# Mutations at a minibinder's interface with a ProQ/FinO domain

A phenylalanine flanked by alanine and glutamate is the landmark of the binding site on this target, a ProQ/FinO domain-containing protein from Thalassospira. The largely helical site also offers a second phenylalanine, two methionines and several basic side chains.

Target sequence: MTGTEVKVSDKRKFSSNLWSAERKILARAFELKAAQELQSLLREKIAVLPETSSDQIKPFQIGAHDLFRVSALATTSLADLKVALRRYTSATGYQMAIGLDESVRYRLDGSVDAPVSEDNREHARTIVKRRFAKMRQSQAGAKDTPVRERTNSGT

Starting minibinder sequence: MSEERRQELLRIVEEARKNRTPAELEILDMMEEIIRQAGSPAEAKLGLMMNIIDLEELMGVSRRRYAPVFAAYSALLRLAEEMEEAEQ

Here is the predicted structure of the unmutated complex.
Amino acid sequence: MTGTEVKVSDKRKFSSNLWSAERKILARAFELKAAQELQSLLREKIAVLPETSSDQIKPFQIGAHDLFRVSALATTSLADLKVALRRYTSATGYQMAIGLDESVRYRLDGSVDAPVSEDNREHARTIVKRRFAKMRQSQAGAKDTPVRERTNSGT
Amino acid sequence: MSEERRQELLRIVEEARKNRTPAELEILDMMEEIIRQAGSPAEAKLGLMMNIIDLEELMGVSRRRYAPVFAAYSALLRLAEEMEEAEQ
Repeated sequence: MTGTEVKVSDKRKFSSNLWSAERKILARAFELKAAQELQSLLREKIAVLPETSSDQIKPFQIGAHDLFRVSALATTSLADLKVALRRYTSATGYQMAIGLDESVRYRLDGSVDAPVSEDNREHARTIVKRRFAKMRQSQAGAKDTPVRERTNSGT
Repeated sequence: MSEERRQELLRIVEEARKNRTPAELEILDMMEEIIRQAGSPAEAKLGLMMNIIDLEELMGVSRRRYAPVFAAYSALLRLAEEMEEAEQ
């Protein structure tokens, strides 16, 4: 018994609440690429955006989209900026960061601004859960046959 | 996550690299990074799910056009899930 690794405690760690306040959502390749693309449209470095895989995803303060518009390069079209912002904020990691218990929003300088509202947390959680369910359904139904069988022609 | 388990996952990525386009290799590089950064099979599974969801939902990466990449992804998820279950 002594010196034997305790498997039960490891499993308890892995079964924790998905939305636990202690969970850190680190930027992954998709978010880093989306953040880099967004940053390339702006005149200055925006501290709230992640730069490495060690950086947490930080939800933006309310009204941040207008601040990004003010920081855009003269050559940046509003359409390109809007697309880049939507790509980053729609990322599943961003939505998970919104949905965490006790989640907060950050000013563009990286400082804490205010708590995420519970309504916004629930909305983000719904988005994430729907995406996971859709992905699981796609994996299970890789055959193309079920699509043809779904018609209700006889009812 | 043990180094042995990490190497099992990475072997799937390495085998999937054969005869891939640069765009496919970029996605496989993302999968490799997720596996290298994960502290557990559960974290690897979550990261892989988040990444491919975003590629498909937000960037229009087609399962049909990128079938070999999605096959690798499916194999990774199955193995990571088996590893996670073995820890229960």

The 88-residue binder engages mainly through helix 3. Its Leu46, Met49, Met50 and Ile53 gather around target Phe132, while its Asp54, Leu58 and Met59 meet the landmark, target Phe30. All structures and binding outcomes described here are computed predictions, not measurements.

Mutations are always in the binder. Each variant is compared with the working design, the best so far, which is initially the starting sequence.

## 1. Positions 37, 50 and 51

With asparagine in place of Gln37, glutamine in place of Met50 and glycine in place of Asn51, the binder is predicted to bind much more weakly. Gln50 still lies against target Thr92, Met96 and Phe132 but loses Arg28. A polar amide may suit this greasy patch poorly, and glycine may destabilize helix 3. Position 37 only grazes target Ser53 either way.

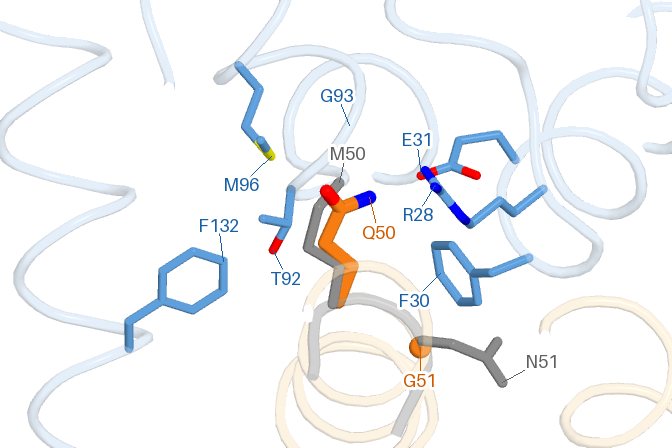
Glutamine in place of Met50 and glycine in place of Asn51 (old side chains gray, new orange), with target Phe30, Thr92, Met96 and Phe132 in blue. In every panel, a dashed line is a polar contact in that particular model; a bond that most other predictions lack is treated as absent in the text.

## 2. Positions 58 and 59

Tyrosine in place of Leu58 and lysine in place of Met59 weaken predicted binding. Both keep contact with target Phe30, and Tyr58 adds a hydrogen bond to target Arg131. Lys59, in the loop after helix 3, forms a salt bridge with target Glu37 but approaches target Lys33 and Arg87, which may repel it. Binder Glu57 also loses its salt bridge to target Lys134.

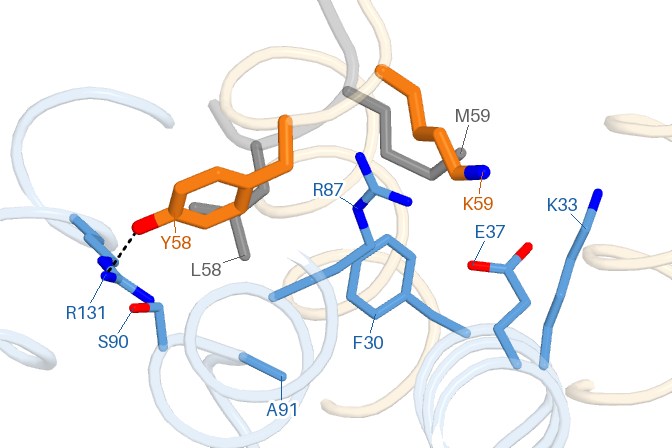
Tyrosine in place of Leu58 and lysine in place of Met59, with target Phe30, Lys33, Glu37, Arg87 and Arg131.

## 3. Positions 30 and 63

A variant with tyrosine in place of Met30 and leucine in place of Arg63 is predicted to bind more weakly. On helix 2, Tyr30 rests against target Ala29 as methionine does. Leu63, in a loop, gives up arginine's contact with target Ser138 and hydrogen bond to target Gln139. That loss may contribute, although the binder also shifts position.

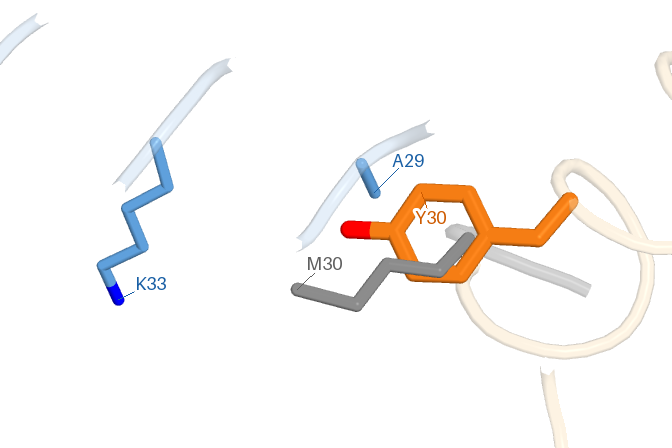
Tyrosine in place of Met30, with target Ala29 and Lys33.

## 4. Positions 46, 58 and 59

Isoleucine in place of Leu46, histidine in place of Leu58 and glutamine in place of Met59 give much weaker predicted binding. Ile46 keeps target Met96 but loses Leu18 and Phe132. His58 and Gln59 still touch target Phe30, though His58 loses target Ser90. Poorer hydrophobic packing at both ends of the helix 3 contact is a plausible cause.

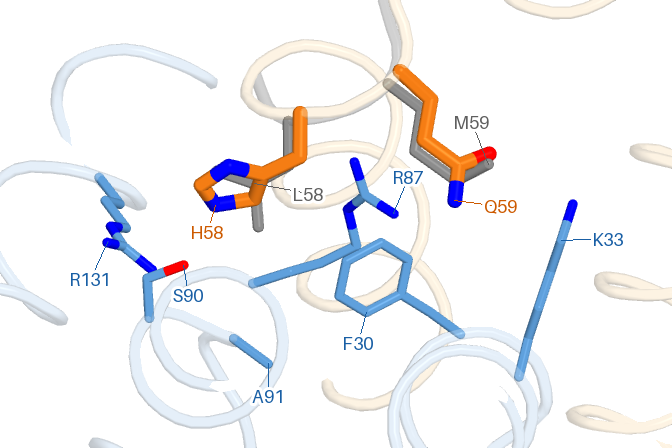
Histidine in place of Leu58 and glutamine in place of Met59, with target Phe30 and Ser90.

## 5. Positions 46, 74 and 88

This variant has valine in place of Leu46, glutamate in place of Ser74 and aspartate in place of Gln88, and is predicted to bind far more weakly. It cannot be placed reliably on the target. Valine may be too short to span target Leu18, Met96 and Phe132, and Ser74's hydrogen bond from helix 4 to target Gln139 is also at risk.

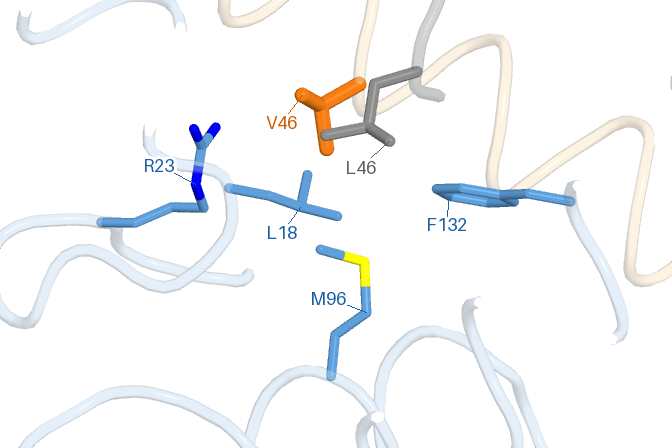
Valine in place of Leu46, with target Leu18, Met96 and Phe132.

## 6. Positions 53 and 54

With tryptophan in place of Ile53 and leucine in place of Asp54, predicted binding is much weaker. No dependable arrangement of the complex emerges. In the working design, Asp54 hydrogen-bonds to the backbone and side chain of target Thr92 and pairs with target Arg131, which leucine's side chain cannot do. Tryptophan may also crowd Ile53's seat against target Arg131, Phe132 and Met135.

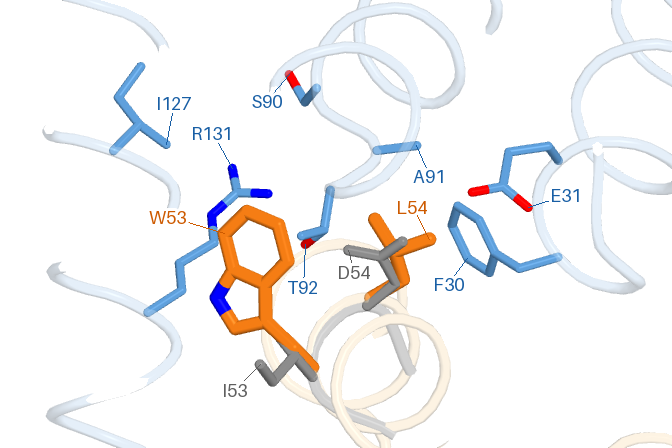
Tryptophan in place of Ile53 and leucine in place of Asp54, overlaid on the earlier pose with target Phe30, Thr92 and Arg131.

## 7. Positions 26 and 73

Tyrosine in place of Glu26 and glutamine in place of Tyr73 leave predicted binding about unchanged. Position 26 loses its salt bridge to target Lys33, and position 73 releases target Met135 and Gln139, while binder Leu58 gains target Ala91. These flanking contacts from helices 2 and 4 seem dispensable, but the starting sequence remains the working design.

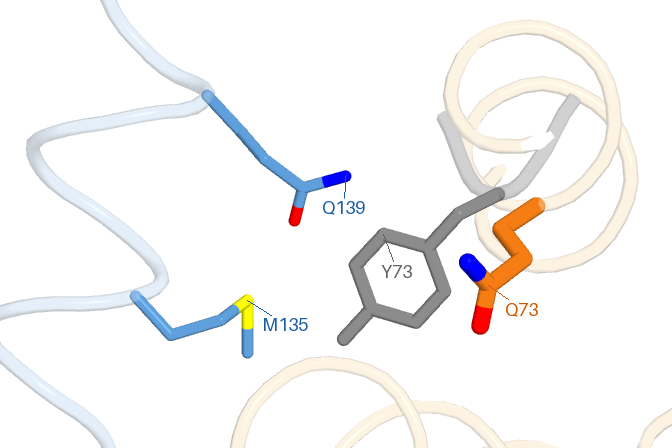
Glutamine in place of Tyr73, with target Met135 and Gln139.

## 8. Positions 46 and 49

Given lysine in place of Leu46 and tyrosine in place of Met49, the binder is predicted to bind much more weakly. Its placement is too uncertain to assign contacts. Both original residues touch target Phe132, so a charge in this hydrophobic patch is a likely penalty, though tyrosine's bulk could also matter.

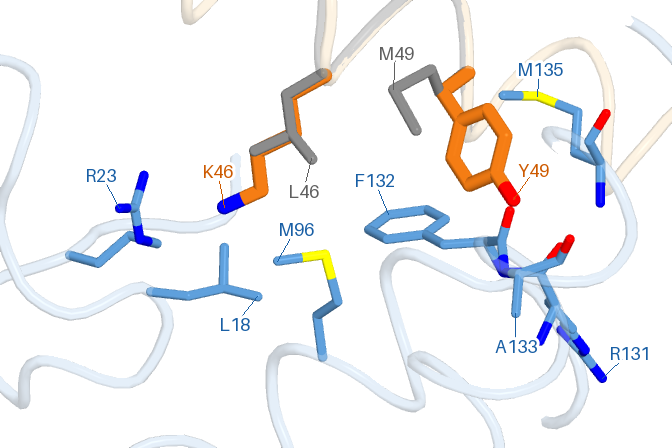
Lysine in place of Leu46 and tyrosine in place of Met49, overlaid on the earlier pose with target Leu18, Met96, Phe132 and Met135.

## 9. Positions 34 and 49

With aspartate in place of Ile34 and glutamine in place of Met49, the binder is predicted to bind more tightly. Where isoleucine only brushes target Arg28, Asp34 forms a salt bridge from helix 2. Gln49 preserves contact with target Phe132 and Met135. The binder shifts, and its Gly47 backbone gains a hydrogen bond to target Arg28. Engaging that arginine plausibly helps, and both mutations enter the working design.

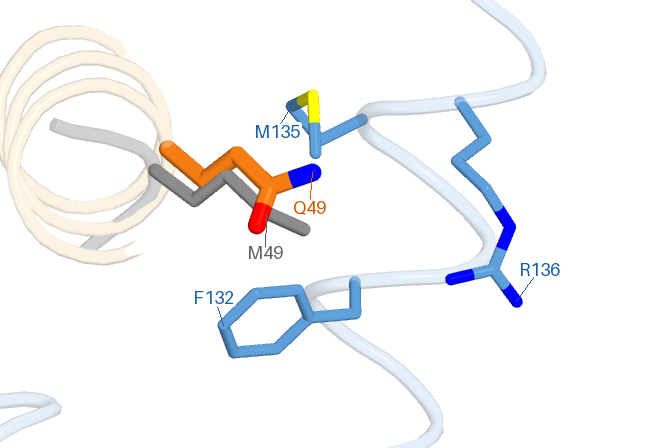
Glutamine in place of Met49, with target Phe132, Met135 and Arg136.

## 10. Positions 37 and 54

Tyrosine in place of Gln37 and glutamate in place of Asp54 yield a variant predicted to bind more weakly. Tyr37 lacks the hydrogen bond that Gln37 now makes to target Ser53. Glu54 keeps the hydrogen bonds to target Thr92, but its extra length may disturb nearby packing, since binder Leu58 loses target Ser90.

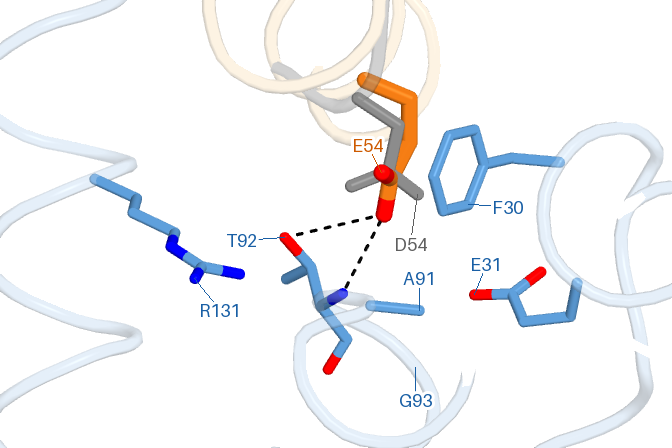
Glutamate in place of Asp54, with target Phe30, Glu31, Thr92 and Arg131.

## 11. Positions 49 and 53

With glutamate in place of Gln49 and valine in place of Ile53, the binder is predicted to bind about as tightly as before. Both stay against target Phe132 and Met135. Glu49 adds a salt bridge to target Arg136, and Val53, still hydrophobic, also touches target Thr92. The additions bring no evident net benefit, and neither mutation is kept.

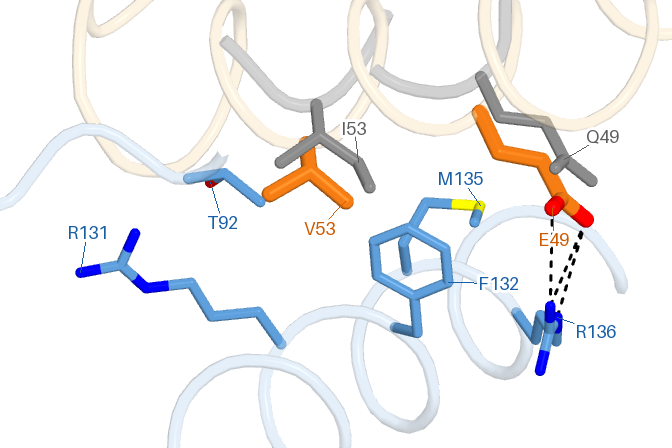
Glutamate in place of Gln49 and valine in place of Ile53, with target Thr92, Phe132, Met135 and Arg136.

## 12. Positions 53 and 56

Glutamate in place of Ile53 and leucine in place of Glu56 sharply weaken predicted binding. Glu53 retains target Arg131 and Met135 but leaves Phe132, and binder Gly47 loses its bond to target Arg28. Position 56 gives up only a faint touch on target Ser138, so losing the hydrophobic side chain at 53 is the likelier cause.

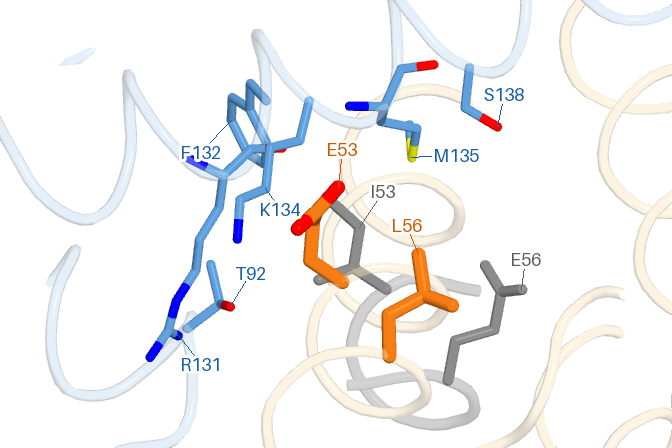
Glutamate in place of Ile53 and leucine in place of Glu56, with target Arg131, Phe132, Met135 and Ser138.

## 13. Positions 46 and 52

The variant carrying lysine in place of Leu46 and arginine in place of Ile52 is predicted to bind more weakly. Arg52 maintains contact with target Met135. Lys46 abandons target Leu18 and Phe132 and sits near target Arg23, apparently trading packing for repulsion. Target Arg28 also loses its salt bridge to binder Asp34 and hydrogen bond to binder Gly47.

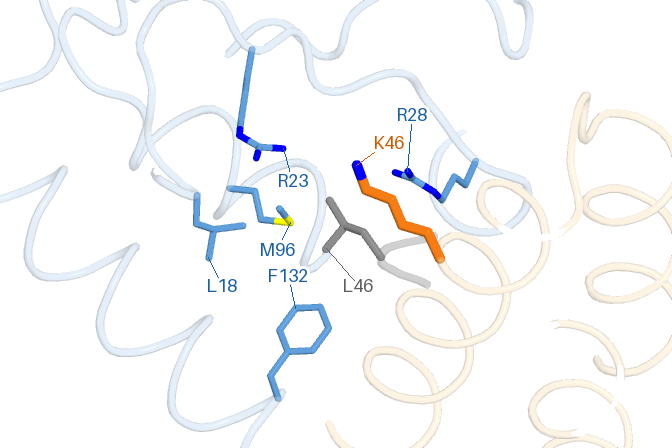
Lysine in place of Leu46, with target Leu18, Arg23, Arg28 and Phe132.

## 14. Positions 21, 58 and 63

With serine in place of Thr21, glutamate in place of Leu58 and serine in place of Arg63, predicted binding is far weaker. Glu58 gains a salt bridge to target Arg86 and a hydrogen bond to target Ser90, but its charge may fit poorly against target Phe30. Position 63 loses target Ser138, and the binder moves. Neither residue at 21 makes lasting contact.

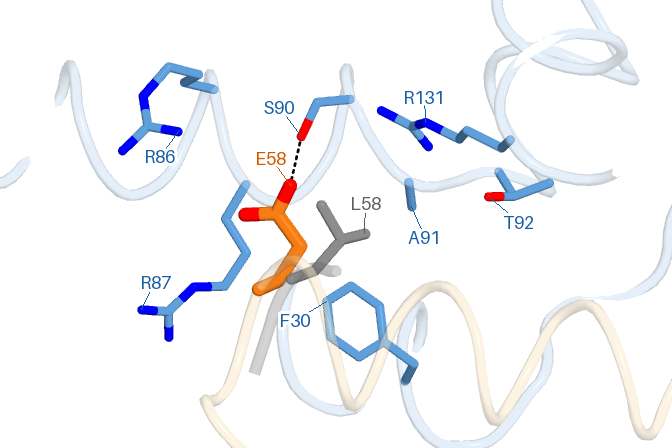
Glutamate in place of Leu58, with target Phe30, Arg86 and Ser90.

## 15. Positions 58 and 63

Tyrosine in place of Leu58 and glutamate in place of Arg63 produce a variant predicted to bind much more weakly. Tyr58 again hydrogen-bonds to target Arg131 but lacks leucine's contact with target Ala91. Glu63 loses target Ser138, and the shifted binder sheds contacts along helix 3. Either mutation could be responsible.

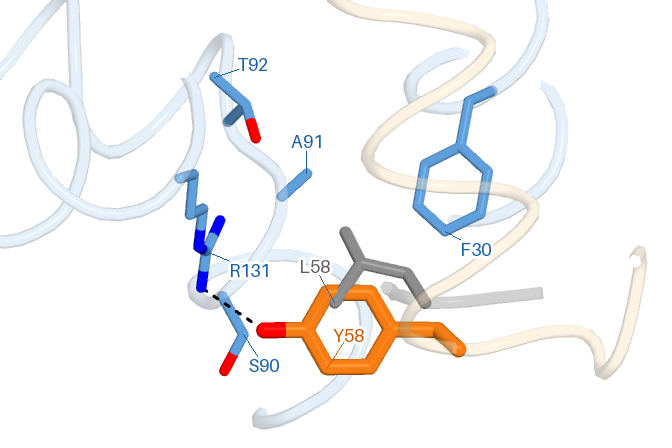
Tyrosine in place of Leu58, with target Phe30, Ser90, Ala91 and Arg131.

## 16. Positions 33 and 50

Serine in place of Glu33 and isoleucine in place of Met50 tighten predicted binding. Ile50 meets target Arg28, Thr92 and Met96 just as methionine does, and position 33 merely loses a glancing contact with target Ser53. The contacts do not explain the gain. Both mutations join the working design.

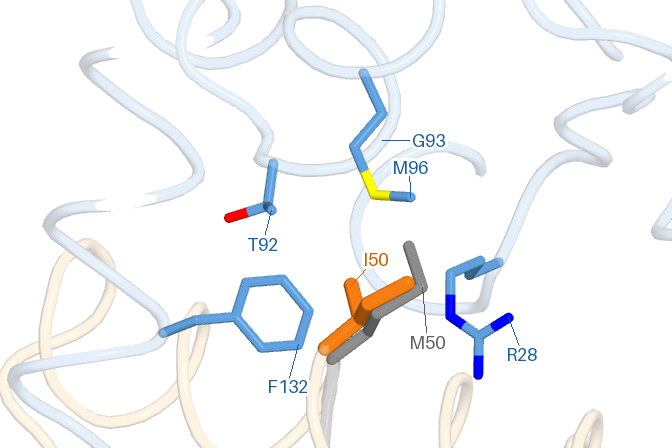
Isoleucine in place of Met50, with target Arg28, Thr92 and Met96.

## 17. Positions 31, 46 and 51

With phenylalanine in place of Met31, phenylalanine in place of Leu46 and leucine in place of Asn51, the binder is predicted to bind more tightly. Phe46 keeps target Met96 and Phe132 while releasing Leu18. Leu51 settles against target Phe30, whereas asparagine only skims target Arg28. Position 31 stays out of steady contact.

The binder shifts, and its Asp34 exchanges the salt bridge with target Arg28 for a hydrogen bond to the backbone of target Ala29. Better hydrophobic packing may explain the gain, though no mutation is tested alone. All three are carried forward.

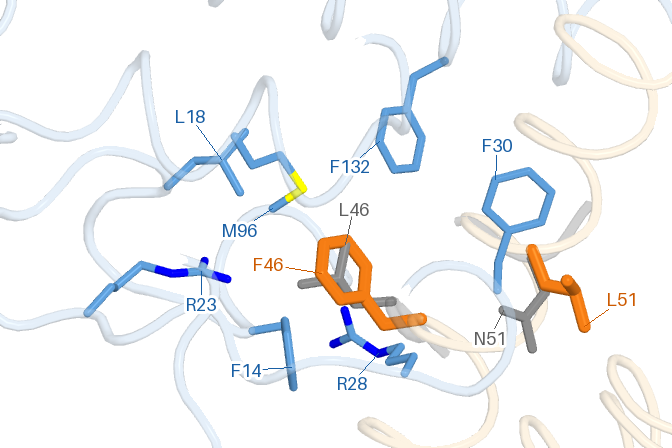
Phenylalanine in place of Leu46 and leucine in place of Asn51, with target Phe30, Met96 and Phe132.

## 18. Positions 54 and 88

Phenylalanine in place of Asp54 and asparagine in place of Gln88 make predicted binding much weaker. The complex has no reliable geometry. Because the terminal Gln88 makes no lasting target contact, the probable cause is removal of Asp54's hydrogen bonds to target Thr92 and salt bridge with target Arg131.

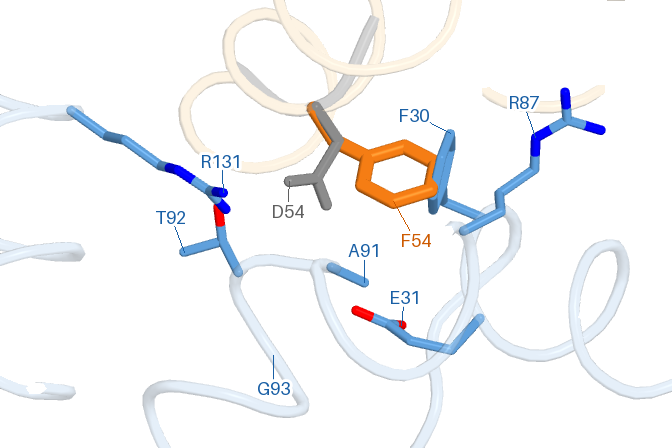
Phenylalanine in place of Asp54, overlaid on the earlier pose with target Phe30, Thr92 and Arg131.

## The final design and what the target favors

Variant 17 is the best overall and is predicted to bind far more tightly than the starting design. Its accumulated mutations are Phe31, Ser33, Asp34, Phe46, Gln49, Ile50 and Leu51.

Final sequence: MSEERRQELLRIVEEARKNRTPAELEILDMFESDIRQAGSPAEAKFGLQILIIDLEELMGVSRRRYAPVFAAYSALLRLAEEMEEAEQ

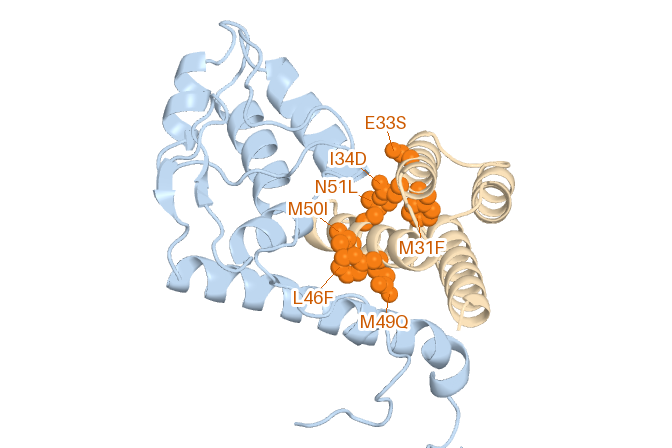
The final complex, with the target pale blue, the binder pale orange and side chains that differ from the start as orange spheres.

Since every variant combines mutations, preferences at single positions are inferences. The predictions favor a hydrophobic face on binder helix 3: phenylalanine at 46, isoleucine at 50 and isoleucine or valine at 53 over target Met96, Phe132 and Met135. Leucines at 51 and 58, with methionine at 59 in the next loop, suit target Phe30. Within this face, aspartate at 54 is favored for its hydrogen bonds to target Thr92.

Binder helix 2 appears to help through aspartate at 34, beside target Arg28 and Ala29, and glutamine at 37, bonded to target Ser53. Binder positions 26, 49 and 73 tolerate some change.

The predictions disfavor variants with charge at binder positions 46, 53, 58 or 59, a β-branched residue at 46, glutamine at 50, an aromatic ring at 58, a hydrophobic residue at 54, or a replacement for Arg63. Preserving the packing around target Phe30 and Phe132 appears to matter more than adding salt bridges or hydrogen bonds at its expense.